Substitutions in a minibinder against a Streptomyces DUF1579 domain-containing protein

The binder covered a patch of strands and adjoining loops on a DUF1579 domain-containing protein from Streptomyces, a surface mixing aromatic, aliphatic and charged side chains. All structures and binding outcomes were computed, and none was measured.

Target sequence: MRSIATRAGVVAATAVLALTGLGAATASAATTADAPIAADATYASLAGEWQGSGTAGSNPVQPHFFFYGNGTLKMIPEDNAYLATGTWKQSGSSFTFHLEHPIYDSTGAVVSYIKADQTGTINGDTWTSTGTSGRYDTQGNLLETFTVTLKANRV

Starting binder, 66 residues forming two helices: MDPLEQLLRLYNILRYLREQIKKAFRDQSVSDEEIRALIAEFRKYYDEYKRVWQEHFGDDFEPPFR

This is the structural model for those sequences.
């Protein structure tokens, strides 16, 4: 088995963090404002890259996740060509995330959408989660629901 | 070409594209449009891999990245 050694162009990693939108709120900056969203150094952050595995209904799945510091996420399933996008938040070791992706037919047309909600806990370089996913037709009607249970290792 | 050799070539392309997609996800300077183009290219070869498998080895399709 051989990898093709192809280089993407130069990559500049720029973290763009959405700070508070304090428009006319200069007076709030004069009060005892809460610290910015504190990344408590005692708790492992969900931010980063993770290789997941688990089940979606009765089907094995191996989703690969990127959780970004701005509270967004991207996921690609191991054995399919969908881009899932969503959001996440963390409080202590507990987190939730939501993601959505299309499902395509054999012609490449979108025939339904998956919307998933997960709740979990992180312990160092692993996390586990469980939640419910729904499949929706293109008119937004719920067609089915199923349970998704995951575990993940930090990459 | 031998179907197993064809599947091996397609697997190597899929593995390369998957690594490029992961790299693009790590590099937040890569646009969503560029990522979608990579995913579209991955899908093209994934569909070809599936067709070659099903044509020569039947309906017990095994995805390339289990």
């Amino acid at each position: 088995m051989r990898s093709i050694a192809t280089r993407a162009g130069v990559v500049a990693a720029t973290a763009v963090l959405a700070l508070t939108g304090l428009g006319a709120a200069t007076a709030s900056a004069a009060t005892t404002a809460d610290a910015p969203i504190a990344a408590d150094a005692t708790y492992a952050s969900l931010a980063g890259e993770w290789q997941g595995s688990g089940t979606a209904g009765s089907n094995p799945v191996q989703p690969h996740f990127f959780f970004y510091g701005n509270g967004t996420l991207k996921m690609i399933p191991e054995d399919n060509a969908y881009l899932a996008t969503g959001t996440w938040k963390q409080s202590g070791s507990s987190f939730t995330f939501h993601l959505e992706h299309p499902i395509y037919d054999s012609t490449g047309a979108v025939v339904s959408y998956i919307k998933a909600d997960q709740t979990g806990t992180i312990n160092g370089d692993t996390w586990t989660s469980t939640g419910t996913s729904g499949r929706y037709d293109t008119q937004g009607n719920l067609l089915e629901t199923f349970t998704v249970t995951l575990k993940a290792n930090r990459v | 070409m031998d179907p197993l050799e064809q599947l091996l070539r397609l697997y190597n392309i899929l593995r390369y594209l998957r690594e490029q997609i992961k790299k693009a996800f790590r590099d937040q300077s890569v646009s969503d449009e560029e990522i979608r183009a990579l995913i579209a290219e991955f899908r093209k070869y994934y569909d070809e891999y599936k067709r070659v498998w099903q044509e020569h080895f039947g309906d017990d399709f095994e995805p390339p990245f289990r």

Each mutant was made from, and compared with, the best design so far, called the baseline. Substituted residues always belonged to the binder.

Leucine in place of Arg26, in the first helix, pushed predicted binding downward. The arginine had formed a salt bridge with target Glu49 and rested against target Phe66. Leucine cannot pair with a carboxylate, which may explain the loss, although the mutant could not be placed reliably on the target. The starting design remained the baseline.

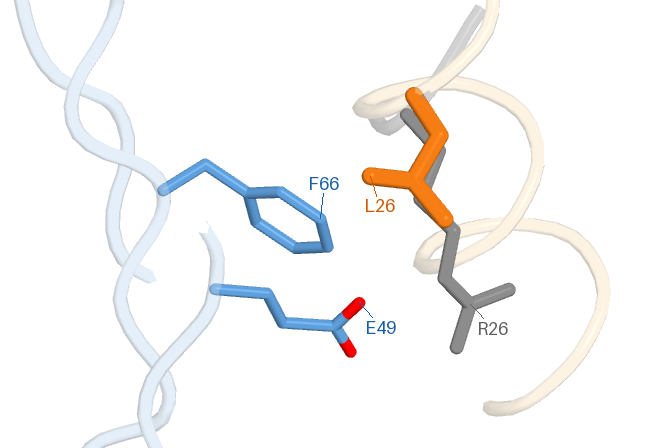
Leucine in place of Arg26, overlaid on the earlier pose near target Glu49 and Phe66, with the old side chain gray, the new one orange and target residues blue. Each close-up shows one of several predicted models, with close polar atoms joined by dashes; the description keeps to bonds found in a majority of the models.

With serine in place of Lys22 and phenylalanine in place of Ile35, expected affinity fell sharply. Lys22 had lain against target His64 and Phe66, while Ile35, in the second helix, had grazed target Lys74 and Leu83. No dependable pose emerged. Either lost packing at 22 or crowding at 35 could have been responsible, and both were discarded.

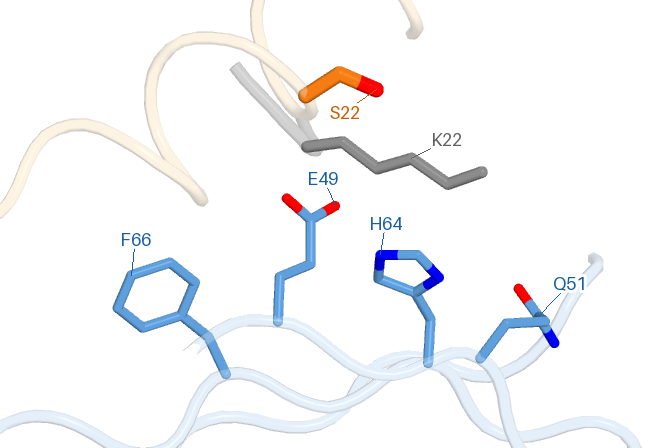
Serine in place of Lys22, with target Glu49, Gln51, His64 and Phe66.

Judged against the baseline, the mutant with methionine in place of both Gln28 and Tyr46 had a modelled hold neither firmer nor looser. The binder adopted a different pose, in which loop residue 28 still met target Tyr68. Tyr46 had packed against target Asp79 and hydrogen bonded to its backbone, whereas Met46 found no stable partner, so that bond seemed dispensable. Neither substitution was kept.

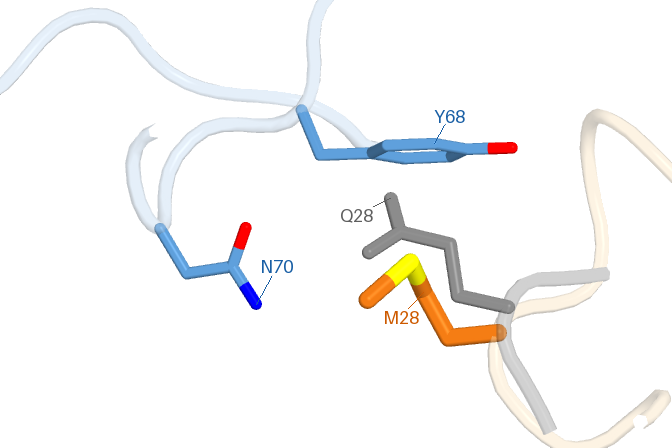
Methionine in place of Gln28 near target Tyr68 and Asn70, with the old binder overlaid on the new pose.

Leucine in place of Ile21, glutamate in place of Lys22, phenylalanine in place of Ile35 and isoleucine in place of Pro63 together drove predicted binding far down. Ile21 had covered target Ile76, Lys22 target His64 and Phe66, and Pro63 target Asp79. The mutant's placement was uncertain, and it was dropped. Phe35 had now appeared in both steep declines, making bulk there suspect, though never tested alone.

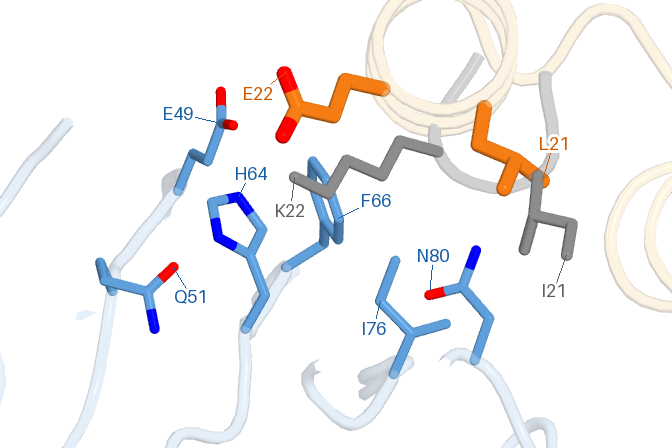
Glutamate in place of Lys22 and leucine in place of Ile21, with target Glu49, Gln51, His64, Phe66, Ile76 and Asn80.

With alanine in place of Phe25, expected affinity rose greatly. The ring had projected from the first helix against target Phe66, Lys74, Ile76 and Leu83. Alanine retained only the Phe66 contact and the hydrogen bond to the backbone of target Tyr68, and the binder took a different pose. The ring had perhaps propped the helix away from a better seat on the strands. This mutant became the baseline.

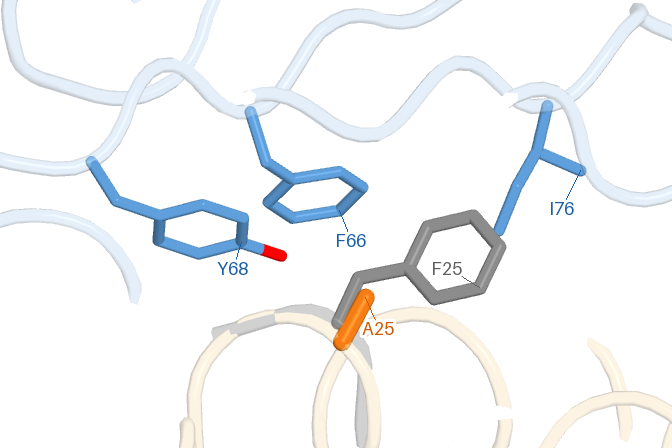
Alanine in place of Phe25 near target Phe66, Tyr68 and Ile76, with the old binder overlaid on the new pose.

The mutant carrying valine in place of Leu4, glutamate in place of both Arg18 and Lys22, and glutamine in place of Arg43 held the target about as firmly as the baseline in the model. Val4 lost contact with target Ile4, and Glu18 remained peripheral. Glu22 still met target Phe66 but brought a like charge near target Glu49. Gln43 preserved a hydrogen bond to the backbone of target Asp79 and added one to that of Asn80, while binder Arg66 reached target Glu78. Gains and losses may have cancelled, and the baseline stood.

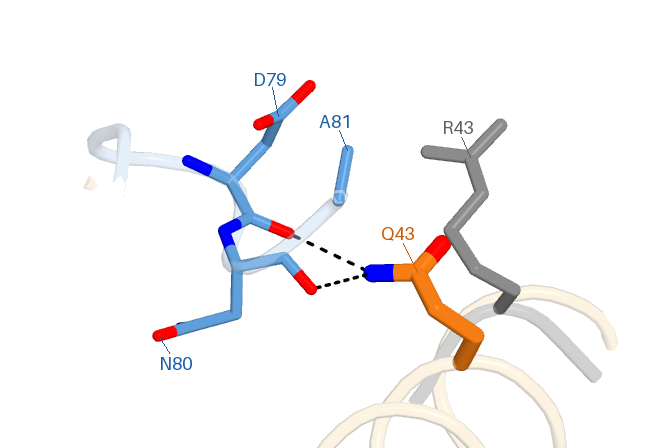
Glutamine in place of Arg43, with target Asp79, Asn80 and Ala81.

Tyrosine in place of Arg15 left predicted binding essentially where it was. Neither side chain at this first-helix position engaged the target consistently, so the ring apparently had nothing to contribute. It was not retained.

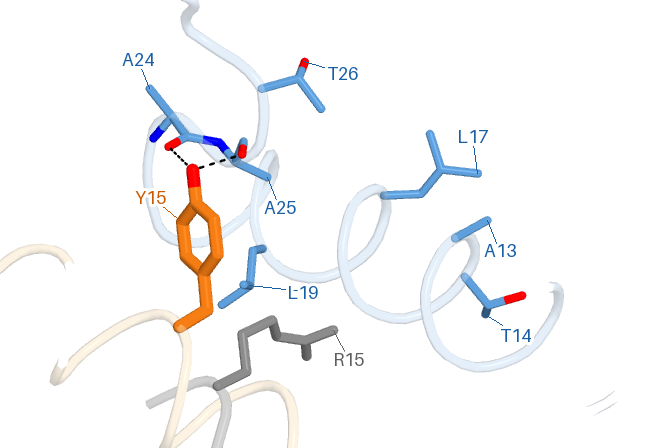
Tyrosine in place of Arg15, with target Ala13, Thr14, Leu17, Leu19, Ala24, Ala25 and Thr26.

With histidine in place of Lys22 and glutamate in place of Phe57, expected affinity stayed put. Histidine lay against target His64 and Phe66 as lysine had, suggesting that this site did not need a full positive charge. Glu57, in the second helix, gave up a contact with target Ile4 at no evident cost. The baseline was unchanged.

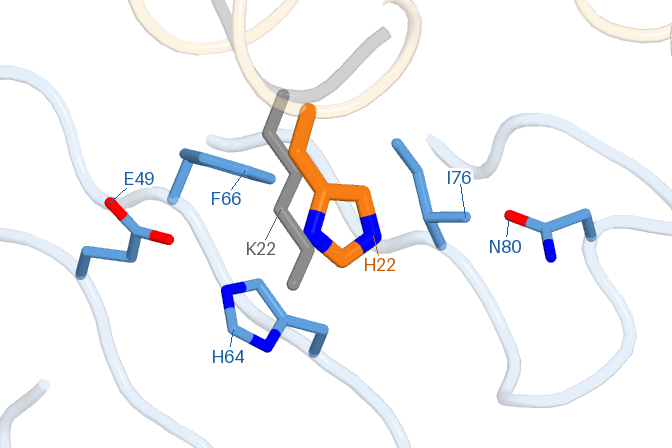
Histidine in place of Lys22, with target Glu49, His64, Phe66, Ile76 and Asn80.

Relative to the baseline, glutamine in place of Arg18 with leucine in place of Lys22 gave a firmer modelled hold. Leucine kept the contacts with target His64 and Phe66 and added target Ile76, as would suit a branched hydrocarbon on a largely nonpolar patch. Gln18 only brushed target Glu78 and Asn80, much as arginine had brushed Asn80. Leucine was the likelier contributor, but was not tested separately. Both were carried forward.

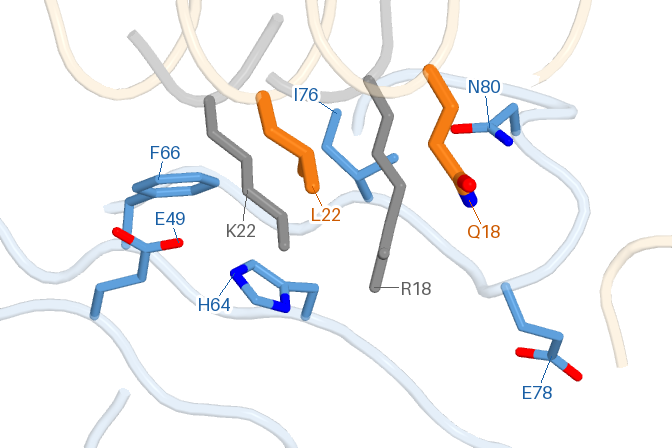
Leucine in place of Lys22 and glutamine in place of Arg18, with target Glu49, His64, Phe66, Ile76, Glu78 and Asn80.

Asparagine in place of Arg36 moved predicted binding in neither direction. Both residues leaned from the second helix onto target Leu83, a contact that apparently required neither length nor charge. The baseline stayed as it was.

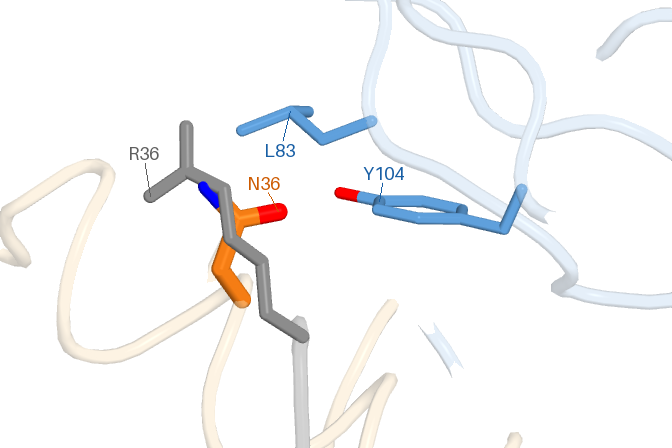
Asparagine in place of Arg36, with target Leu83 and Tyr104.

With proline in place of Ser31, expected affinity was about the same. This position, in the loop between the helices, had no lasting target contact in either form. A small shift in pose loosened the packing of binder Arg26 against target Glu49 without apparent penalty. The proline was not adopted.

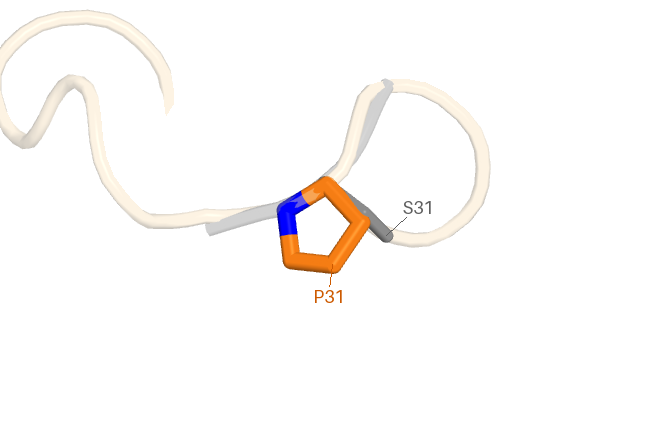
Proline in place of Ser31, with no target residue near enough to be drawn.

Against the baseline, glycine in place of Gln28 with aspartate in place of Glu34 made the modelled hold neither tighter nor looser. Glycine, lacking a side chain, only skimmed target Tyr68, implying that the glutamine's packing there mattered little. Position 34 stayed clear of the target, and Arg26 again packed less closely against target Glu49. This mutant was set aside.

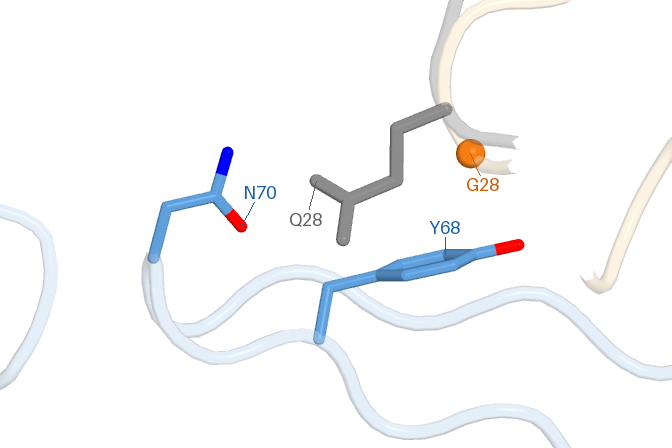
Glycine in place of Gln28, with target Tyr68 and Asn70.

Four second-helix substitutions, aspartate in place of Glu34, asparagine in place of Arg36, glutamine in place of Asp47 and isoleucine in place of Gln54, pushed predicted binding upward. Gln47 reached target Ser106, where the shorter aspartate had made no steady contact. Binder Arg43 traded its backbone hydrogen bond with target Asp79 for packing against target Tyr104 and Gly108. Asn36 stayed on target Leu83, positions 34 and 54 remained outside the interface, and Arg26 lost some packing with target Glu49 but kept the salt bridge. Asp34 and Asn36 had appeared in neutral mutants, so the newly covered region around target Ser106 was a plausible, unproven source of the gain. All four entered the baseline.

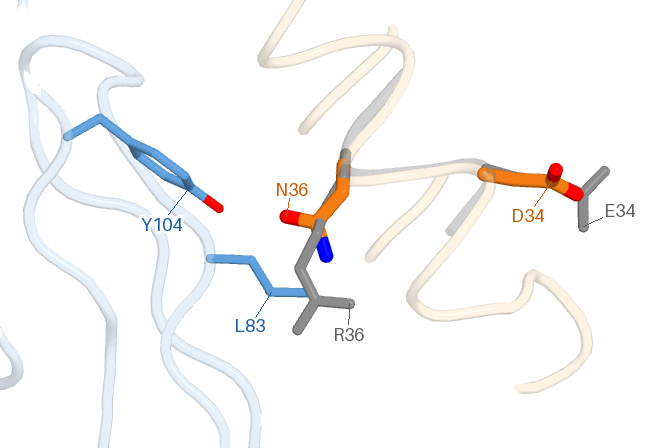
Asparagine in place of Arg36 and aspartate in place of Glu34, with target Leu83 and Tyr104.

With asparagine in place of Arg66, expected affinity held steady. The binder's terminal arginine had only glanced target Gln62, Glu78 and Asp79, and asparagine glanced Glu78 alone. Despite the nearby acids, the charge seemed to add little, and the baseline was retained.

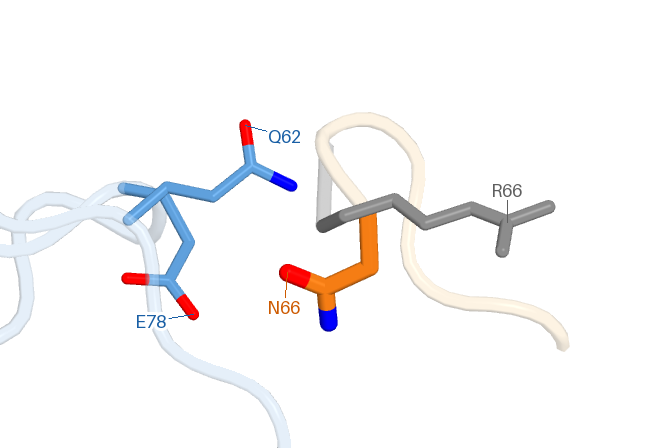
Asparagine in place of Arg66, with target Gln62 and Glu78.

Compared with the baseline, the mutant with methionine in place of Leu22, tyrosine in place of Asp32, histidine in place of Phe42 and leucine in place of Arg43 had a looser modelled hold. Met22 preserved leucine's contacts, and His42 and binder Gln28 gained hydrogen bonds to target Asn80 and Asn70, respectively. However, Tyr32 lay against target Leu83 and Thr85 without aspartate's salt bridge to target Lys74. Leu43 left target Tyr104 and Gly108, and Gln47 left target Ser106. These losses probably outweighed the new bonds, and nothing was kept.

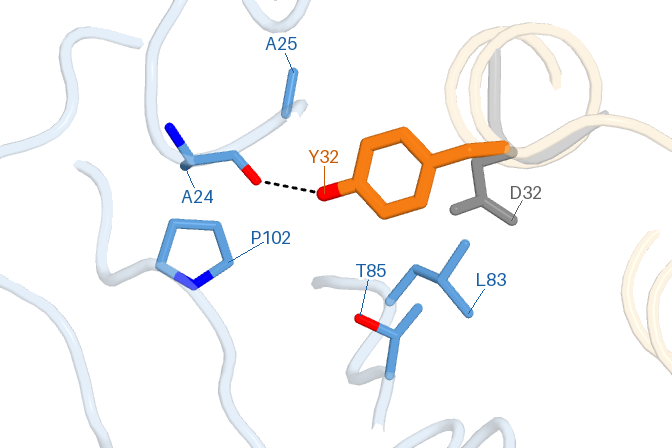
Tyrosine in place of Asp32 near target Ala24, Ala25, Leu83, Thr85 and Pro102, with the old binder overlaid on the new pose.

Histidine in place of Gln18, alanine in place of Leu22, leucine in place of Arg26 and glutamine in place of Arg43 jointly lowered predicted binding. Ala22 was too short to cover target His64 and Ile76 and scarcely reached Phe66. Leu26 stayed on Phe66 but forfeited the salt bridge to target Glu49. His18 hydrogen bonded to target Asn80, and Gln43 to the backbone of Asp79 and Asn80, but the contacts with target Tyr104, Ser106 and Gly108 vanished. No single cause could be separated, and the baseline stood.

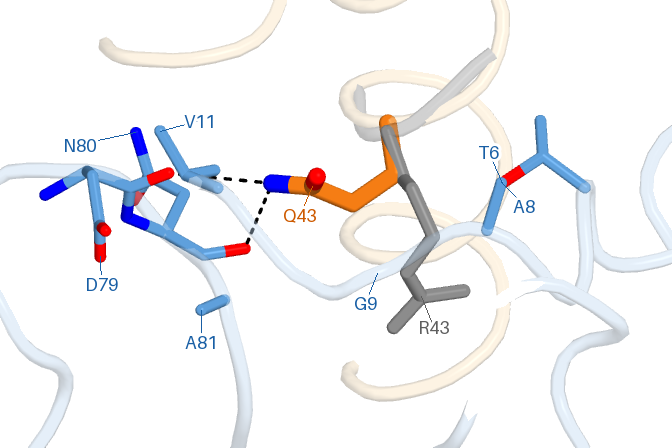
Glutamine in place of Arg43 near target Thr6, Ala8, Gly9, Val11, Asp79, Asn80 and Ala81, with the old binder overlaid on the new pose.

With arginine in place of Ile21, methionine in place of Leu22, glutamine in place of Phe42 and glutamate in place of Arg43, expected affinity dropped steeply. Arg21 and Gln42 both hydrogen bonded to target Asn80, but they replaced hydrophobic side chains and set a charge against target Ile76. Met22 no longer reached Ile76, Glu43 lost target Tyr104 and Gly108, and Gln47 lost target Ser106. New polar bonds, including ones from binder Gln28 and Arg66, seemingly could not make up for the disrupted packing. The mutant was discarded.

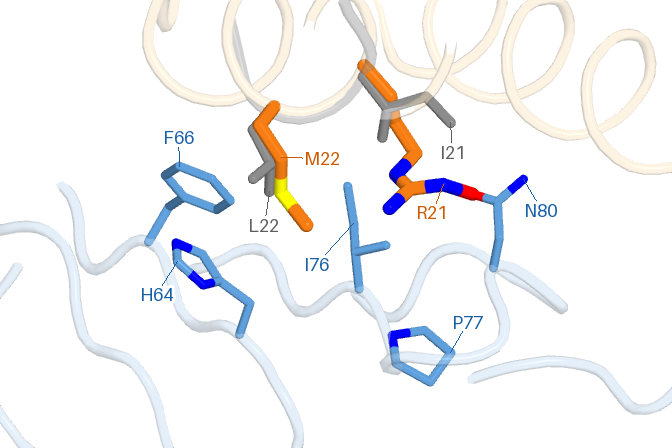
Methionine in place of Leu22 and arginine in place of Ile21 near target His64, Phe66, Ile76, Pro77 and Asn80, with the old binder overlaid on the new pose.

The best design overall carried Gln18, Leu22, Ala25, Asp34, Asn36, Gln47 and Ile54. It was predicted to bind far better than the starting design, with a confidently modelled interface.

Its sequence: MDPLEQLLRLYNILRYLQEQILKAARDQSVSDEDINALIAEFRKYYQEYKRVWIEHFGDDFEPPFR

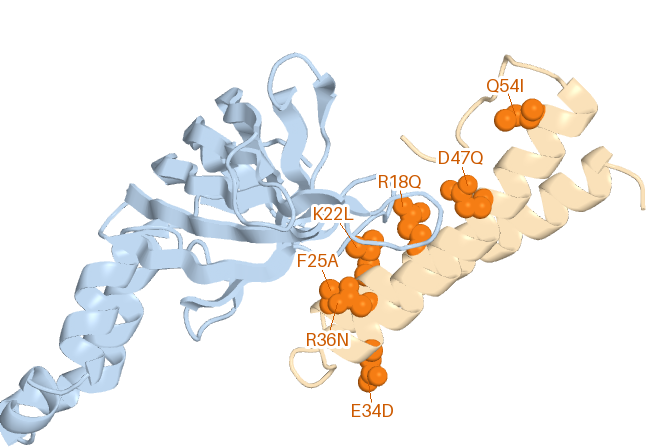
The whole final complex, with the target pale blue, the binder pale orange and side chains differing from the start as orange spheres.

The predictions favored a first helix seated on target His64, Phe66 and Ile76, with a small side chain at binder position 25, the clearest single gain, and aliphatic ones at 21 and 22. They favored charged partners beside this patch: Arg26 for target Glu49 and, less directly tested, Asp32 for target Lys74. Along the second helix, the preferred design set Ile35 and Ile39 against target Leu83, Phe42 against Asn80, and the long polar Arg43 and Gln47 against Tyr104, Gly108 and Ser106, although these were not assessed individually. Binder positions 15, 28, 31, 36 and 66 tolerated the replacements tried. The predictions argued against phenylalanine at 25 and leucine at 26 and, on the evidence of combined substitutions only, against phenylalanine at 35, very small residues at 22, and giving up packing for extra hydrogen bonds around target Asn80.